# Fitting a nanobody to the helical surface of DA05R1

The designed protein DA05R1 offers a helical surface on which charged side chains lie among aromatic and aliphatic ones. A binder faces a chemical compromise here: covering nonpolar groups is favorable, but stripping water from the neighboring charges has a cost.

Target sequence: ADENIAKFEKAYKKAEELNQGELMGRALYNIGLEKNKMGKAREAAEYFFRAAIVFYKEHDTDGLRRAAKSLKEAITAIPEEEGRKEAKEMAKKAEEWLQAEQNN

Starting nanobody sequence: QVQLVESGGGLVQAGGSLRLSCAASGSSTLYLRVGWYRQAPGKQRELVAAINFFGSINYADSVKGRFTLSRDNAKNTVYLQMNSLKPEDTAVYYCNVDSVEDYWGQGTQVTVSS

Every structure and outcome here is computed, and none has been confirmed by experiment. Residues are numbered sequentially along each chain, not by an antibody convention. Each step changes the binding loops (CDR1, CDR2 and CDR3) of the working design, meaning the best nanobody so far.

## 1. F53D and S56G

F53D with S56G is likely, relative to the starting design, highly detrimental to binding. In CDR2, binder F53 rests against target Y12, L28, Y47 and R50, while binder S56 touches target K13. The variant cannot be placed reliably, so its contacts are unknown. Aspartate plausibly suits this largely nonpolar patch poorly, though glycine may also loosen the loop. Neither change is kept.

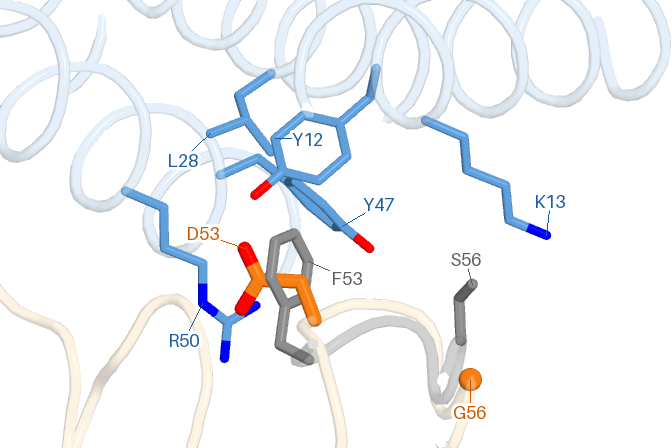
F53D and S56G, with old side chains in gray, new ones in orange, and target Y12, K13, L28, Y47 and R50 in blue. Only one of the repeated predictions is pictured each time, with dashes for its possible hydrogen bonds; only those that persist from model to model count as bonds in the text.

## 2. Y31N and L32V

Y31N with L32V appears strongly detrimental to predicted binding. In CDR1, binder Y31 makes a backbone hydrogen bond with target R50, and binder L32 lies against target R50, I53 and V54. No dependable arrangement emerges for the variant. The shorter valine may fall short of that surface, but its effect cannot be separated from losing the tyrosine. The starting design stays.

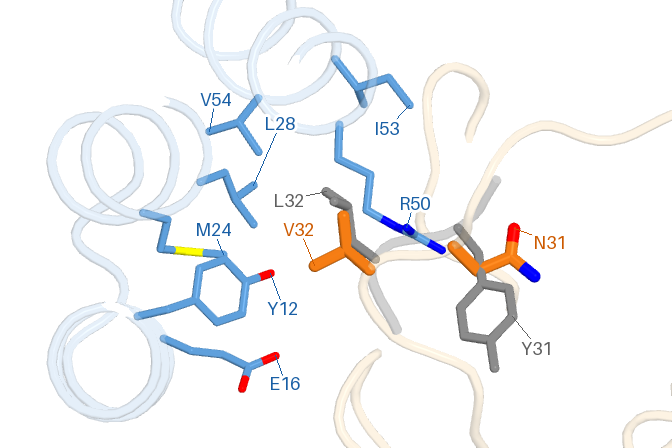
Y31N and L32V laid onto the earlier design's pose, near target R50, I53 and V54.

## 3. L30T and D98E

Binding-wise, the L30T, D98E variant is predicted to be impaired. Binder L30 contacts target E46, F49 and R50, whereas threonine finds no lasting partner. In CDR3, the salt bridge from position 98 moves from target K57 to target R50. The whole nanobody sits differently, perhaps because it has lost a nonpolar anchor. Both changes are dropped.

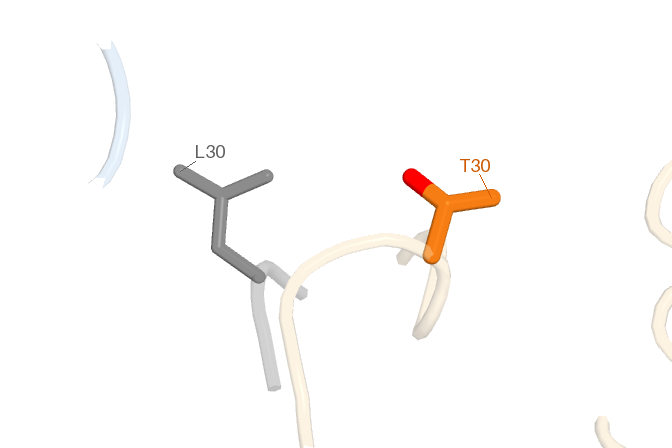
L30T, with the old binder laid onto the new pose.

## 4. S28I and L30I

S28I with L30I is likely beneficial for binding, according to the prediction. Binder position 28 has no persistent contact before or after. Binder I30 retains target E46 and F49, reaches M90, and meets R50 through a backbone hydrogen bond. Nearby, binder T29 gains a backbone hydrogen bond with target R50, and binder Y31 settles against target F49. Binder F54 trades target Y47 for K13, and binder N52 loses its hydrogen bond to target E16.

CDR1 seems to fit the nonpolar surface more closely, though neither change can claim the credit alone. Both enter the working design.

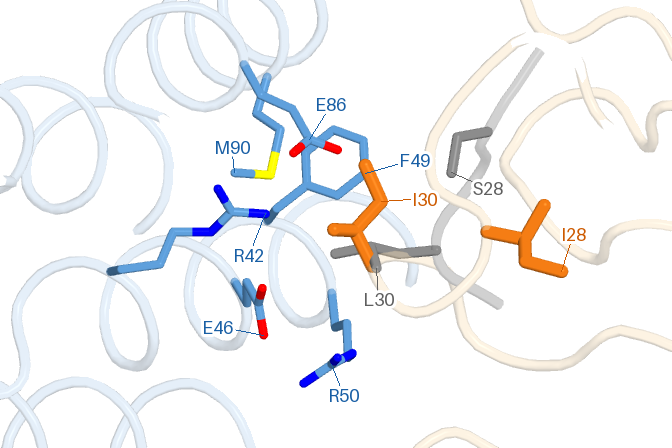
S28I and L30I with target E46, F49, R50 and M90.

## 5. F53S and S99R

F53S with S99R appears very damaging to modelled binding. Serine gives up the ring's contacts with target Y12, L28 and Y47, leaving a backbone hydrogen bond with R50. Binder R99 preserves the backbone bond to target K57 and touches target I53, which binder V100 now loses. CDR1 sheds contacts too. Uncovering the patch beneath the ring is a plausible cause, and the pair is discarded.

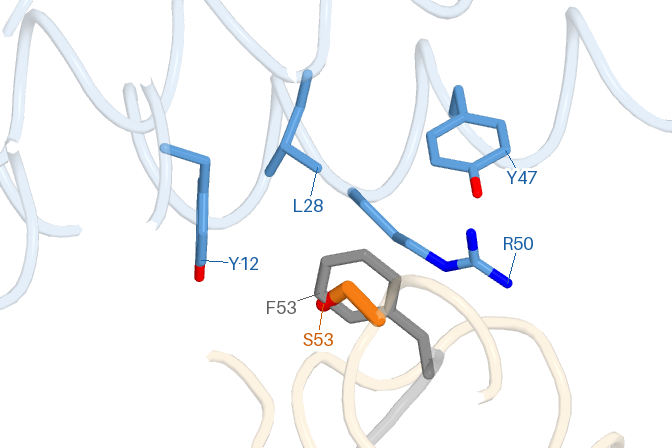
F53S with target Y12, L28, Y47 and R50.

## 6. I30L and F53I

In predicted binding, the I30L, F53I variant is impaired. Leucine keeps the partners of binder position 30. The new isoleucine, however, touches only target R50, losing Y12, L28 and Y47. This suggests that being nonpolar is not enough at binder position 53, and that how the side chain sits also matters. The working design is unchanged.

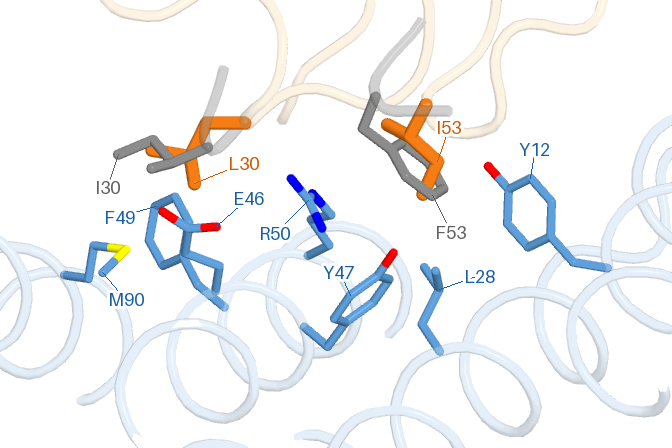
I30L and F53I with target Y12, L28, F49, R50 and M90.

## 7. S99Y and V100M

S99Y with V100M is expected to be far worse for binding than the working design. Binder Y99 adds contacts with target I53 and W97 and keeps the backbone bond to K57. Binder M100 holds target Y56 and W97 but loses I53. In CDR1, binder I30 loses its bond to target R50, and binder Y31 leaves target F49. Extra bulk in CDR3 may therefore shift the other loops. Neither change is retained.

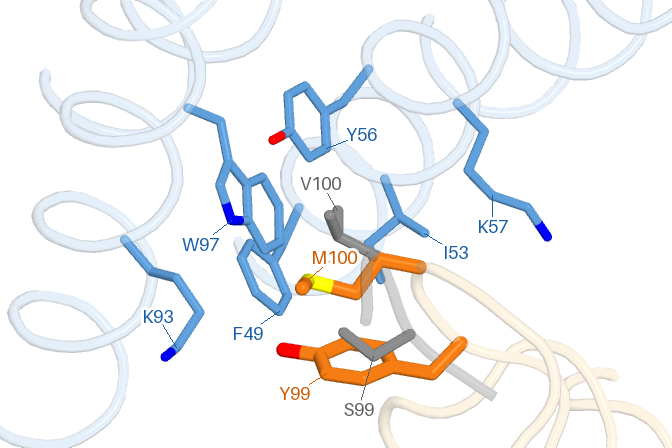
S99Y and V100M with target I53, Y56, K57 and W97.

## 8. T29Q and Y31Q

T29Q with Y31Q appears severely detrimental to computed binding. Binder position 29 loses its backbone bond with target R50. Binder Y31 lies against target F49 and hydrogen bonds to K93, whereas glutamine only grazes target R50. Between them, binder I30 slides from target E46 and M90 toward I53. The flexible, polar replacements seem to unseat the loop, and both are set aside.

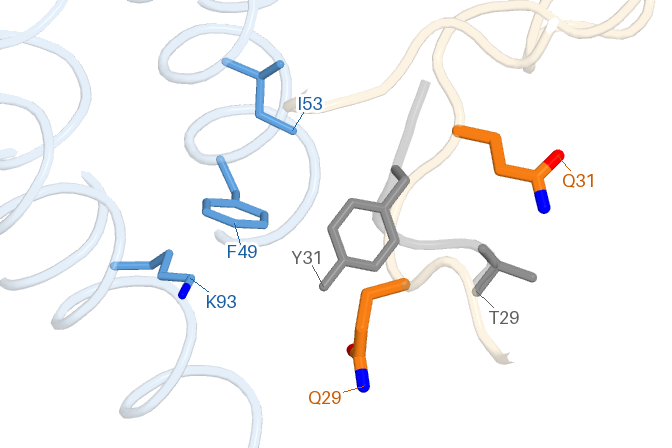
T29Q and Y31Q with target F49, I53 and K93.

## 9. S27T and I30L

Binding-wise, the S27T, I30L variant is predicted to be essentially unchanged. Threonine, like serine, carries a hydroxyl, and the hydrogen bond to target E86 persists. Leucine keeps the contacts of binder I30 and also touches target E86, while binder N52 regains its bond to target E16. These conservative swaps seem tolerated but bring no clear gain, so the working design keeps S27 and I30.

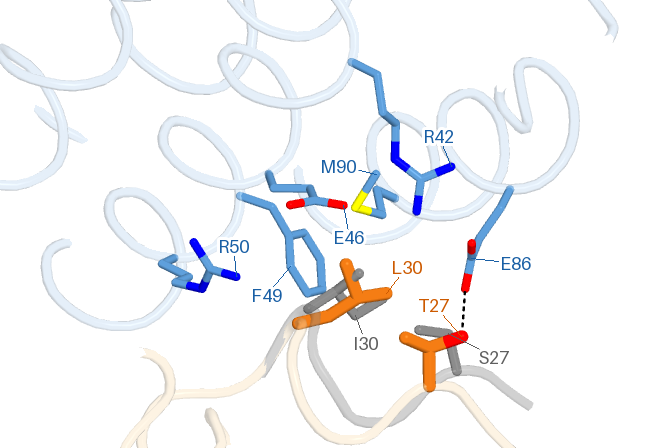
S27T and I30L with target E46, F49, E86 and M90.

## 10. I30L and F53S

I30L with F53S is likely, by the prediction, to weaken binding greatly. Binder L30 retains only target F49 and M90, and serine again replaces the ring's broad contact with a backbone bond to target R50. Binder F54 picks up target L28 and Y47, apparently without making up the loss. Since leucine is tolerated in step 9, serine is the likelier cause. Neither is carried forward.

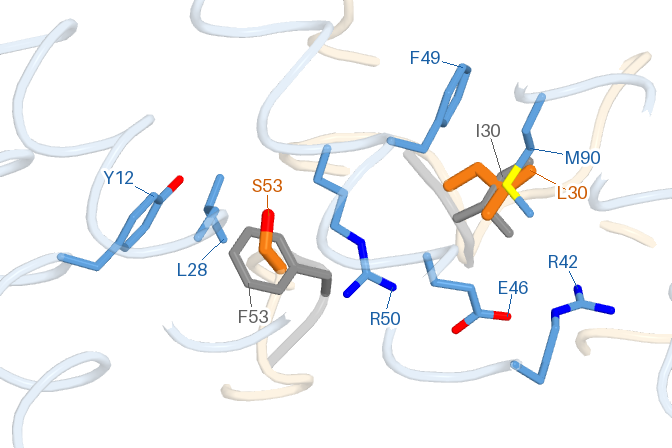
I30L and F53S with target Y12, L28, F49, R50 and M90.

## 11. F53V and D98E

F53V with D98E appears beneficial to predicted binding. Valine still contacts target Y12, L28 and R50, and the neighboring binder F54 gains target L28 and Y47. Binder E98 maintains the salt bridge to target K57. The improvement comes despite losing the backbone bond from binder I30 to target R50 and the salt bridge from binder R33 to target E16.

A compact valine may cover the patch while leaving room for the adjacent ring, although the longer reach of glutamate could also contribute. Both changes join the working design.

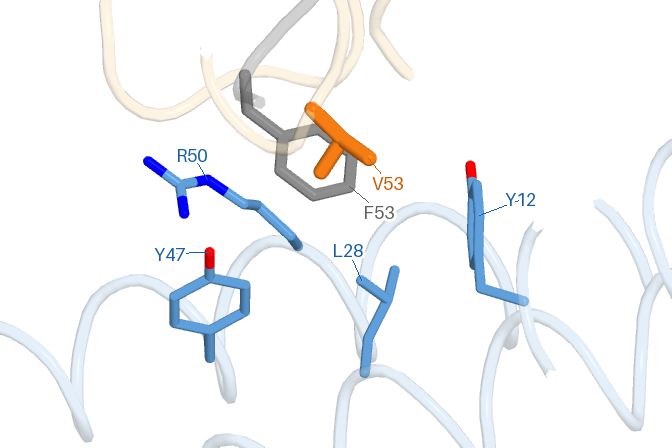
F53V with target Y12, L28, Y47 and R50.

## 12. I30D and V53G

Modelled binding of the I30D, V53G variant is heavily impaired. Aspartate stays on target F49 and forms a salt bridge with K93, but leaves E46 and M90. Glycine, lacking a side chain, loses target Y12 and L28 and makes only a backbone bond with R50. The new charge pairing apparently cannot replace the lost nonpolar contact. Both changes are rejected.

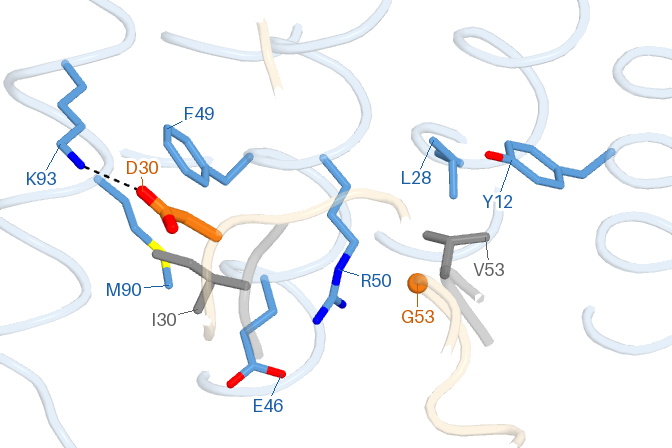
I30D and V53G with target Y12, L28, F49, M90 and K93.

## 13. I30T and F54A

I30T with F54A is expected to be highly detrimental to binding, relative to the working design. Threonine keeps target E46 and F49 but misses M90. Binder F54 spans target E9, Y12, K13, L28, I31 and Y47, whereas alanine merely brushes E9 and Y12. Both changes remove nonpolar bulk, and losing the ring probably leaves a substantial gap. The working design stands.

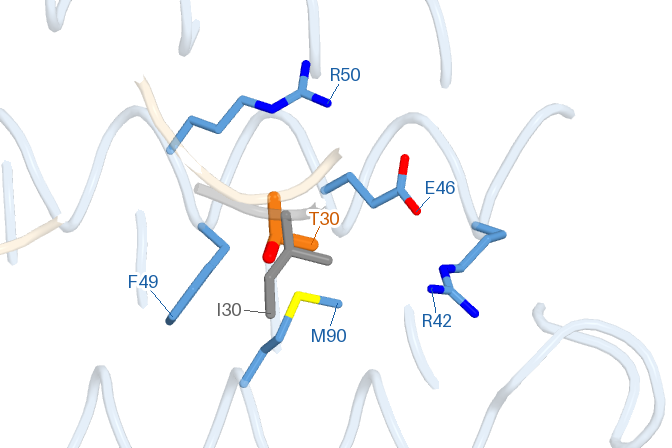
I30T with target E46, F49, R50 and M90.

## 14. I30L and V100F

I30L with V100F appears to reduce predicted binding sharply. Leucine keeps the same target partners, while phenylalanine retains target I53 and W97 but loses Y56. Farther away, binder T29, Y31 and V53 lose their links to target R50, F49 and Y12, respectively. As in step 7, a larger residue at binder position 100 may displace the rest of the interface. Neither change is adopted.

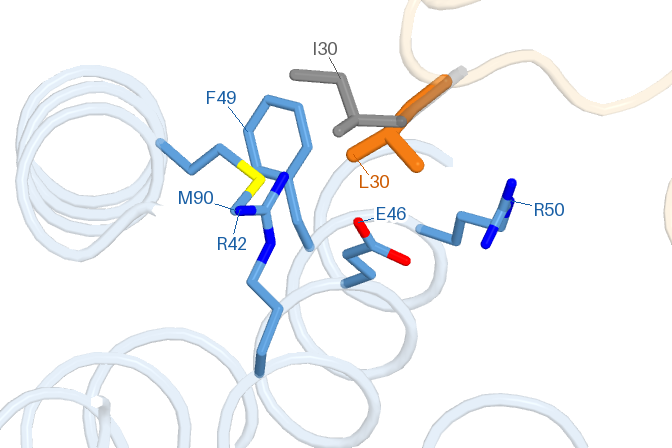
I30L with target E46, F49, R50 and M90.

## 15. L32W and V53M

Binding-wise, the L32W, V53M variant is predicted to be greatly impaired. Binder L32 and V53 both lean on target R50, the former also touching target I53 and V54, the latter target Y12 and L28. The variant has no trustworthy placement, so its contacts cannot explain the result. Crowding by larger side chains is one possibility. Both changes are dropped.

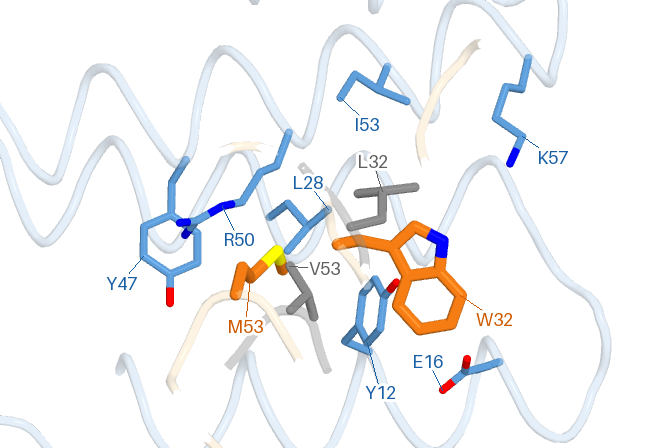
L32W and V53M laid onto the earlier design's pose, near target Y12, L28, R50 and I53.

## 16. V53K and F54H

V53K with F54H is likely very detrimental to binding, as modelled. Lysine still reaches target Y12, L28 and R50, but brings a positive charge near that arginine. Histidine keeps only target E9 from the broad footprint of binder F54. Charge repulsion and a smaller, more polar ring may both contribute. The pair is not kept.

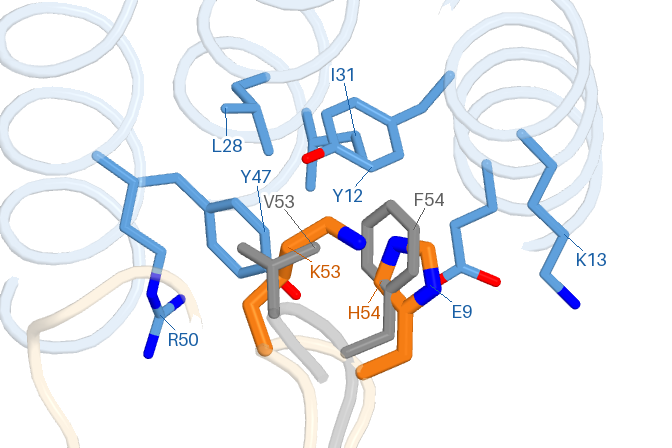
V53K and F54H with target E9, Y12, L28, Y47 and R50.

## What this target wants from a binder

The best design is that of step 11, carrying S28I, L30I, F53V and D98E. Its predicted binding is far better than that of the starting nanobody, and its interface is modelled with confidence.

Final sequence: QVQLVESGGGLVQAGGSLRLSCAASGSITIYLRVGWYRQAPGKQRELVAAINVFGSINYADSVKGRFTLSRDNAKNTVYLQMNSLKPEDTAVYYCNVESVEDYWGQGTQVTVSS

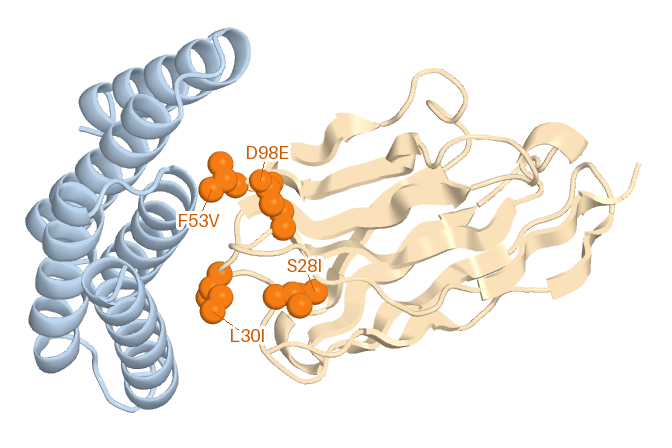
The final complex, with the target in pale blue, the binder in pale orange, and side chains that differ from the start as orange spheres.

Because the changes come in pairs, preferences at single positions are inferences. In CDR1, the predictions favor isoleucine or leucine at binder position 30, against target E46, F49 and M90. Around it, they favor keeping binder Y31 on target F49, binder L32 on target R50, I53 and V54, and the backbone bond from binder T29 to target R50.

In CDR2, they favor valine at binder position 53, covering target Y12 and L28, beside a phenylalanine at 54 that extends to target I31 and Y47. Phenylalanine also serves at binder position 53, while the isoleucine variant fares worse. In CDR3, they favor an acidic residue at binder position 98 and a backbone bond from S99, both engaging target K57, with a compact valine at binder position 100 against target I53, Y56 and W97.

The predictions disfavor polar, charged or very small replacements at binder positions 30, 53 and 54, amide side chains in place of Y31, resizing L32, and added bulk at 99 and 100. Overall, they favor nonpolar side chains sized so that all the loops can sit on the target together.